The starting design is an antibody Fv modelled against a putative pterin-4-alpha-carbinolamine dehydratase from Mycobacterium leprae, where it sits on a mostly helical, highly charged surface. All structures and outcomes here are computed predictions, untested by experiment.

Target sequence: MTVLTDEQVDAALLDLNDWKHTDGALCRSIKFPTFLAGIDAVCRVAEHAETKDHHPDIDIRYRTVTFILVTHYADGITKKDITMARDIDRLIGD

Starting design: VH: QITLKESGPTLVKPTQTLTLTCTFSGFSLSTSAVIVSWIRQPPGKALEWLALIWKLGSTKNNPSLKSRLTVTKDTSKNQVVLTMTNMDPVDTATYYCAREDITIGLEYWGQGTLVTVSS VL: DIQMTQSPSSLSTSVGDRVTITCRASQGIRNGLAWYQQKPGKAPKLLIYEASTLQSGVASRFSGSGSGTDFTFTISSLQPEDVATYFCQQIQRYPRTFGQGTKLEIK

Structure prediction before any mutation:
Amino acid sequence: MTVLTDEQVDAALLDLNDWKHTDGALCRSIKFPTFLAGIDAVCRVAEHAETKDHHPDIDIRYRTVTFILVTHYADGITKKDITMARDIDRLIGD
Amino acid sequence: QITLKESGPTLVKPTQTLTLTCTFSGFSLSTSAVIVSWIRQPPGKALEWLALIWKLGSTKNNPSLKSRLTVTKDTSKNQVVLTMTNMDPVDTATYYCAREDITIGLEYWGQGTLVTVSS
Amino acid sequence: DIQMTQSPSSLSTSVGDRVTITCRASQGIRNGLAWYQQKPGKAPKLLIYEASTLQSGVASRFSGSGSGTDFTFTISSLQPEDVATYFCQQIQRYPRTFGQGTKLEIK
């Protein structure tokens, strides 16, 4: 399990435009049209995260959901975080 | 063995509502993290993704058709139902249901059902 | 919506020839591309996913490459049973969108 350098993370984010590299993690915030739409999206992501055994931190503020990705035991961003960011985008889409 | 099969009317008149049922086996919406999608193909033309339903009941519709489409499920029957309102001859197509994986895409397809819309 | 532009629209070639089909996305999709084969009267069959990964049970003469916006599908040596229409599909964003297809025929 290899922690990515800041340069590697920034390169990966060129294809993940909705994600930001902030405070050592990957972050994306989404405002949903309703509170229940946000909860449904969280449930889709949660099911997928369980199958991959890699879980985002999830912050829910009414209709705004923030997904936060870091590999805690590695103390940094790994390829698992980049892949999960891609998968989250596929699950919620624009 | 995973299978999906579309069922419903093969002929509808303009303005009528189409209801198609996808019956599947070899997996369950209640226990699997899977997506069931509806796709159509007009004769001789490209495939068009219509809508999907996720395990927990959330849906997405193709925005070009959004108000016409409703997708529901009946987990106890292993069925997903597509409802499409205000049918028009341009909606004549083969309709497919498929199981979607977010990494793989449309891995398992039903055989398809041709729906003709004419007077 | 992400538009998928596929070329050529049709292709006629000989058994044993190398076949190349291209697909371009209107915006970056990383490796979120699948290739399907559709024979007349049949549902599409998935051949390749994540741009280059061969689906289980698919012949090794089929391959794919590319990332970002430009993708290529190749049949290394065309066989008679490969007569079909081939479609690309992006799976990175909703709505999922398909290329218009390439009809492959044997001379």
């Amino acid at each position: 399990m290899t922690v990515l350098t800041d340069e590697q993370v920034d390169a990966a984010l060129l294809d993940l435009n909705d994600w930001k590299h902030t405070d050592g993690a990957l972050c994306r915030s989404i405002k949903f049209p309703t509170f229940l739409a946000g909860i449904d999206a969280v449930c889709r992501v949660a099911e997928h995260a369980e199958t991959k055994d890699h879980h985002p931190d999830i912050d829910i503020r009414y209709r705004t959901v923030t997904f936060i990705l870091v590999t805690h035991y590695a103390d940094g961003i790994t390829k698992k975080d980049i892949t999960m960011a891609r998968d989250i985008d596929r699950l919620i889409g624009d | 063995q995973i299978t999906l099969k579309e069922s419903g009317p093969t002929l509808v008149k303009p303005t009528q509502t189409l209801t198609l049922t996808c019956t599947f086996s070899g997996f369950s919406l209640s226990t699997s993290a899977v997506i069931v999608s509806w796709i159509r193909q007009p004769p001789g033309k490209a495939l068009e993704w219509l809508a999907l339903i996720w395990k927990l009941g959330s849906t997405k519709n193709n925005p070009s058709l959004k108000s016409r489409l409703t997708v529901t499920k009946d987990t106890s029957k292993n069925q997903v139902v597509l409802t499409m309102t205000n049918m028009d001859p341009v909606d004549t197509a083969t309709y497919y249901c498929a199981r979607e994986d977010i990494t793989i895409g449309l891995e398992y397809w039903g055989q398809g059902t041709l729906v003709t819309v004419s007077s | 919506d992400i538009q998928m532009t596929q070329s050529p629209s049709s292709l006629s070639t000989s058994v044993g020839d190398r076949v190349t089909i291209t697909c371009r996305a209107s915006q970056g999709i990383r490796n979120g591309l699948a290739w399907y084969q559709q024979k007349p009267g049949k549902a599409p069959k998935l051949l390749i996913y994540e741009a280059s990964t061969l689906q289980s049970g698919v012949a090794s003469r089929f391959s794919g490459s590319g990332s970002g916006t430009d993708f290529t599908f190749t049949i290394s040596s065309l066989q008679p049973e490969d007569v079909a229409t081939y479609f690309c599909q992006q799976i990175q964003r909703y709505p999922r969108t398909f290329g218009q297809g390439t009809k492959l025929e044997i001379k």

Numbering runs sequentially along each chain, not by an antibody scheme. Binder residues are marked heavy or light, and the rest belong to the target.

Heavy W54 rests against target R44 and L91, heavy K55 forms a salt bridge with E47, and heavy K60 lies near R44. Heavy I102 nestles among H48, D87 and L91. Light N31 and light Q92 hydrogen-bond to R90, while light R30 pairs with D15 and light R93 with D18 and D94. Each mutant is built from, and compared with, the best design so far: the incumbent.

Q: Does heavy K55L with light R30S make the binder less effective?

A: No, it is predicted to be about equally effective, so the incumbent stays. Heavy L55 loses the E47 salt bridge and has no lasting contact, while light S30 trades A12, D15 and L16 for a hydrogen bond to R86. Heavy S32 picks up R44 and E47, which may offset the losses.

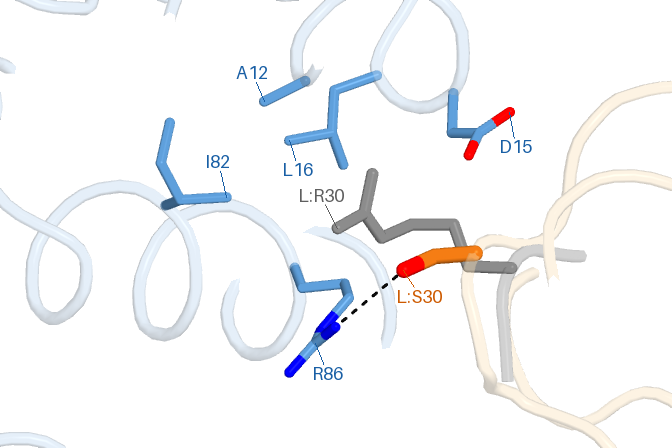
Light R30S near target D15, L16 and R86, with the old side chain gray, the new one orange and target residues blue. Throughout, dashed lines are the polar contacts of just the one model drawn; the text goes by what most predictions agree on, which may be fewer bonds.

Q: Should the light R30K/I91Y mutant bind worse than the incumbent?

A: No, it is expected to bind better, and it becomes the incumbent. Light K30 still touches D15 but makes its salt bridge with D89. Light Y91 lies against R90, which isoleucine only grazed, and aromatic rings often suit arginine's flat tip. Heavy K55 loses its E47 salt bridge, though backbone hydrogen bonds to E47 appear. This mutant cannot separate the two edits' contributions.

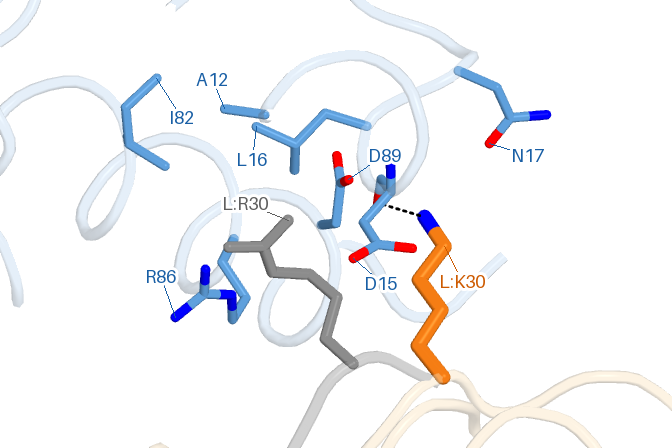
Light R30K near target D15, R86 and D89.

Q: Should heavy K55S/I102V be avoided?

A: Yes, though predicted binding drops only slightly. Heavy S55 hydrogen-bonds to E47 in place of the lysine's backbone bond. Heavy V102 keeps its neighbours and adds H48, but loses the backbone hydrogen bond to R90. Heavy W54 also slips off L91, so the cost may be a general loosening.

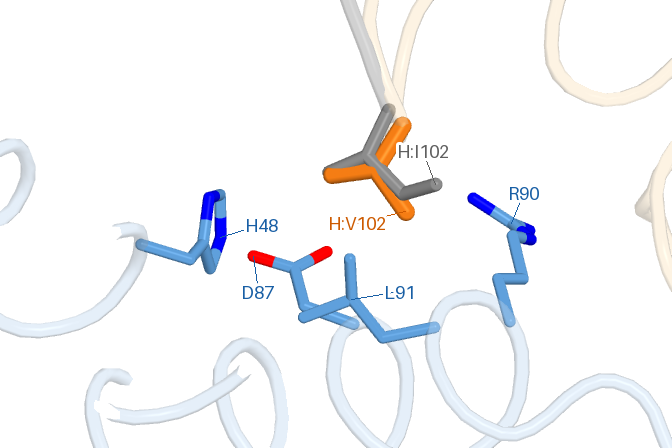
Heavy I102V among target H48, D87, R90 and L91.

Q: Does heavy K60E make the binder less effective?

A: No, it is predicted to be more effective, and the edit is carried forward. The lysine held a positive charge beside the positive R44, whereas glutamate settles against that arginine in a salt bridge. The backbone of heavy T59 now bonds to R44 too. Turning repulsion into attraction is the likely reason for the gain.

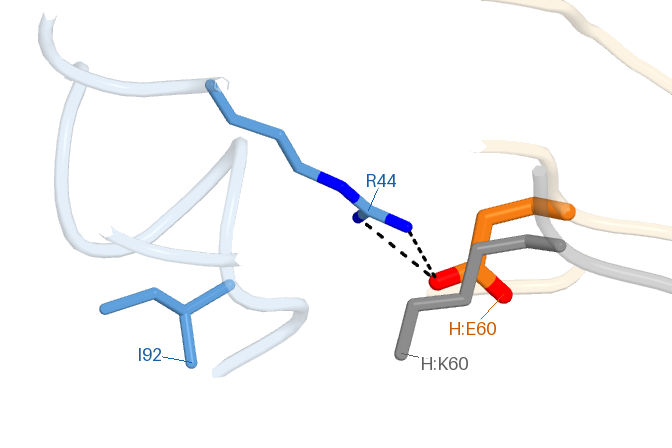
Heavy K60E with target R44 and I92.

Q: Should the heavy W54F mutant bind worse than the incumbent?

A: No, it is expected to bind better, and it takes over as incumbent. Phenylalanine keeps tryptophan's contacts with R44 and L91 but gives up E47, which heavy K55 now leans against. Light Y94 gains a hydrogen bond to the R90 backbone. The smaller ring may let its surroundings fit more closely.

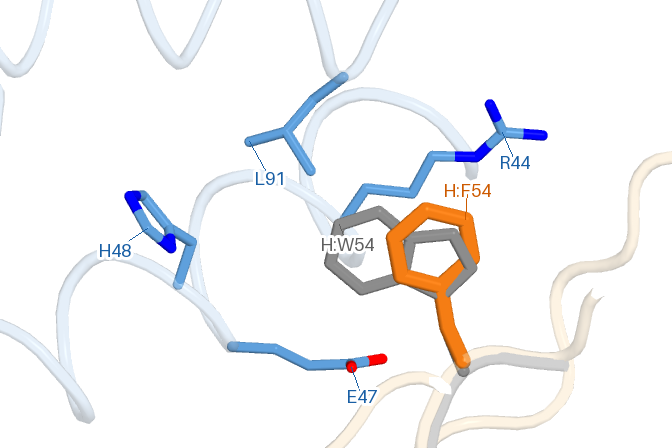
Heavy W54F among target R44, E47, H48 and L91.

Q: Should light Q92Y/Y94N be avoided?

A: Yes, predicted binding drops sharply. Light Q92 hydrogen-bonded to R90 and the D94 backbone, and its replacement bonds to N17 instead. Light Y94 covered L91, I92 and G93 while bonding to the backbone of R90 and L91, but asparagine manages only a backbone link to G93. Light R93 gains a salt bridge with D94, apparently too little to compensate. Either edit, or both, could be responsible.

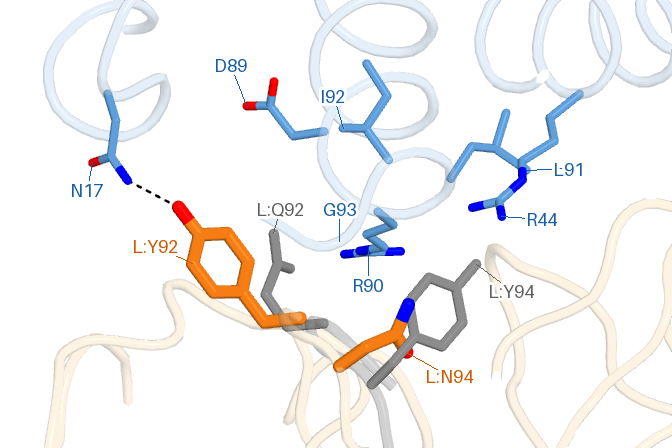
Light Q92Y/Y94N near target N17, R90, L91, I92 and G93.

Q: Does light N31Q make the binder less effective?

A: No, modelled binding is about the same, and the incumbent stands. The longer amide loses the hydrogen bond to R90 and hardly reaches it. Heavy T103 and light E50 both gain polar contacts with R86, which perhaps evens things out.

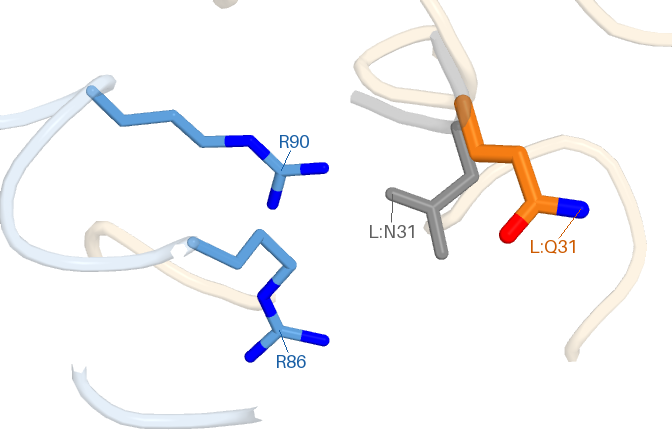
Light N31Q beside target R86 and R90.

Q: Should the light R93K mutant bind worse than the incumbent?

A: No, it is expected to bind about as well, and the edit is not kept. In the incumbent, light R93 simply rests on G93, without its starting salt bridges. Lysine preserves the charge and touches G93 and D94, while light Q92 loses its bond to the D94 backbone.

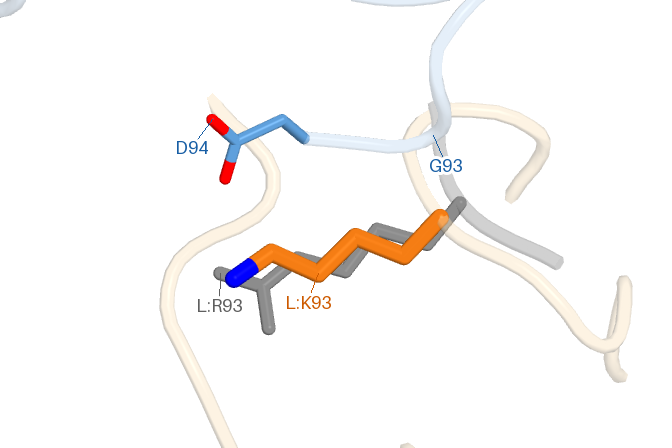
Light R93K beside target G93 and D94.

Q: Should light R93L be avoided?

A: Not necessarily; it is predicted to be neutral, so the arginine stays. Leucine removes the charge and shifts the contact from G93 to D94. Together with the lysine mutant, this suggests that a positive charge here contributes little.

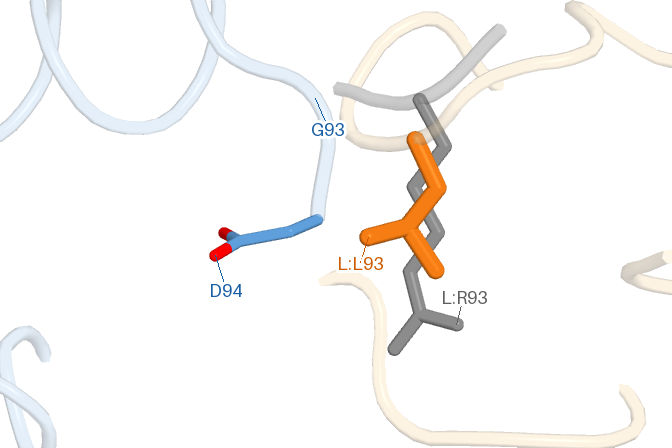
Light R93L beside target G93 and D94.

Q: Does heavy A33P with light N31S make the binder less effective?

A: No, computed binding is about equal, leaving the incumbent in place. Heavy P33 keeps alanine's contact with E47 and adds T51, while light S31 gives up the hydrogen bond to R90. New salt bridges, from light K30 to D18 and light E50 to R86, may balance that loss.

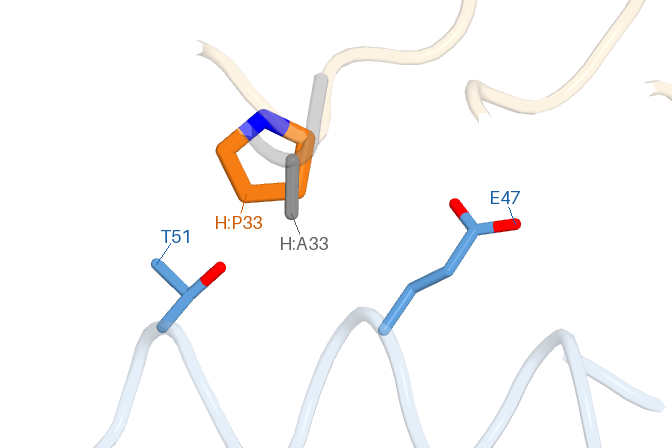
Heavy A33P, one edit of this pair, beside target E47 and T51.

Q: Should the mutant with heavy A33P alone bind worse than the incumbent?

A: No, it is expected to bind about the same, and the alanine stays. This time proline touches T51 instead of E47, seemingly an even trade. Since the outcome is similar with or without light N31S, that edit probably matters little too.

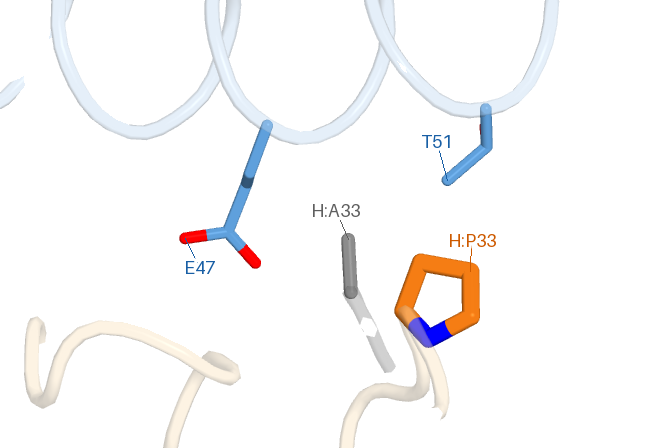
Heavy A33P alone, beside target E47 and T51.

Q: Should heavy I102V on its own be avoided?

A: Not necessarily; the prediction is neutral, and the incumbent is unchanged. Valine is a carbon smaller yet still meets H48, D87, R90 and L91, and here it keeps the backbone bond to R90. The earlier dip with heavy K55S/I102V may therefore owe more to the serine, though the surrounding design has changed since.

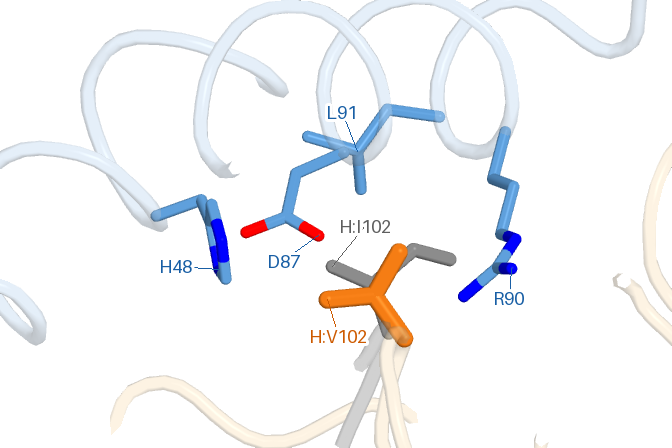
Heavy I102V alone, among target H48, D87, R90 and L91.

Q: Does heavy A33G/E60K make the binder less effective?

A: Yes, it is predicted to be less effective, and it is set aside. Heavy G33 swaps alanine's contact with E47 for a backbone hydrogen bond. Heavy K60 replaces the R44 salt bridge with like charges side by side, and heavy F54 loses L91. The charge reversal is the likelier cause, since the opposite edit helped on its own, but glycine may contribute.

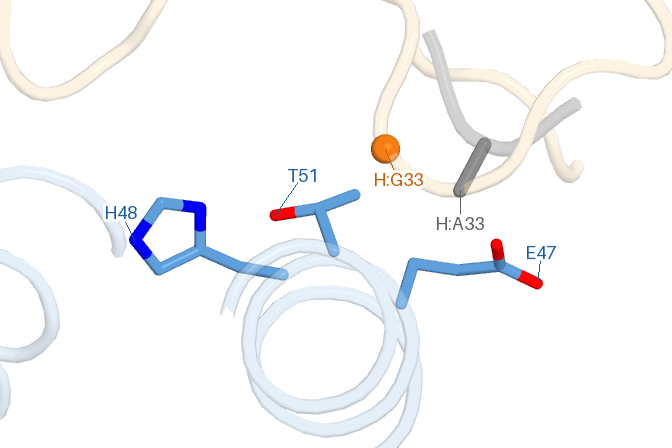
Heavy A33G near target E47, H48 and T51.

Q: Should the light Y91I mutant bind worse than the incumbent?

A: Yes, it is expected to bind slightly worse, so the tyrosine stays. Isoleucine still contacts R90, but light E50 no longer lies against that arginine, and light K30 loses its salt bridge with D89. The ring seems to offer a modest benefit, perhaps by organizing its neighbours.

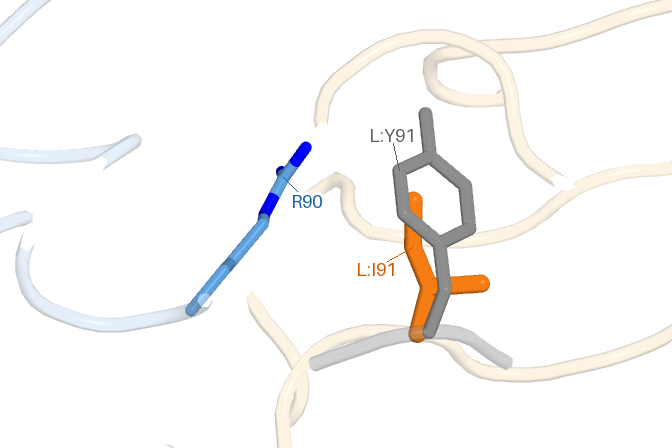
Light Y91I beside target R90.

The best design overall carries heavy W54F/K60E and light R30K/I91Y. It is predicted to bind far better than the start, with a confidently modelled interface.

Final design: VH: QITLKESGPTLVKPTQTLTLTCTFSGFSLSTSAVIVSWIRQPPGKALEWLALIFKLGSTENNPSLKSRLTVTKDTSKNQVVLTMTNMDPVDTATYYCAREDITIGLEYWGQGTLVTVSS VL: DIQMTQSPSSLSTSVGDRVTITCRASQGIKNGLAWYQQKPGKAPKLLIYEASTLQSGVASRFSGSGSGTDFTFTISSLQPEDVATYFCQQYQRYPRTFGQGTKLEIK

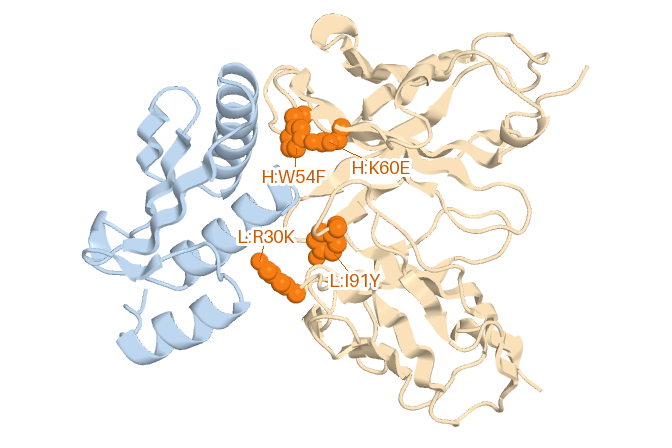
The final complex, with the target pale blue, the binder pale orange and the side chains that differ from the start as orange spheres.

The predictions favor a binder built around the target's R44 and R90 and the hydrophobic L91. Near R44, they favor glutamate over lysine at heavy 60 and phenylalanine over tryptophan at heavy 54, each supported by a single edit. Beside these, the backbone of heavy 55 and 56 holds E47.

Around R90, they favor tyrosine at light 91, introduced alongside a lysine at light 30 that reaches D89. A branched hydrophobic residue at heavy 102, isoleucine or valine, covers H48, D87, R90 and L91. Glutamine at light 92 and tyrosine at light 94 together grip the target's end, from R90 to D94. Light 31 and light 93 tolerate the replacements tried, and heavy 33 accepts alanine or proline.

The predictions argue mildly against isoleucine at light 91 and the heavy K55S/I102V pair, clearly against a positive charge at heavy 60, and most strongly against light Q92Y/Y94N.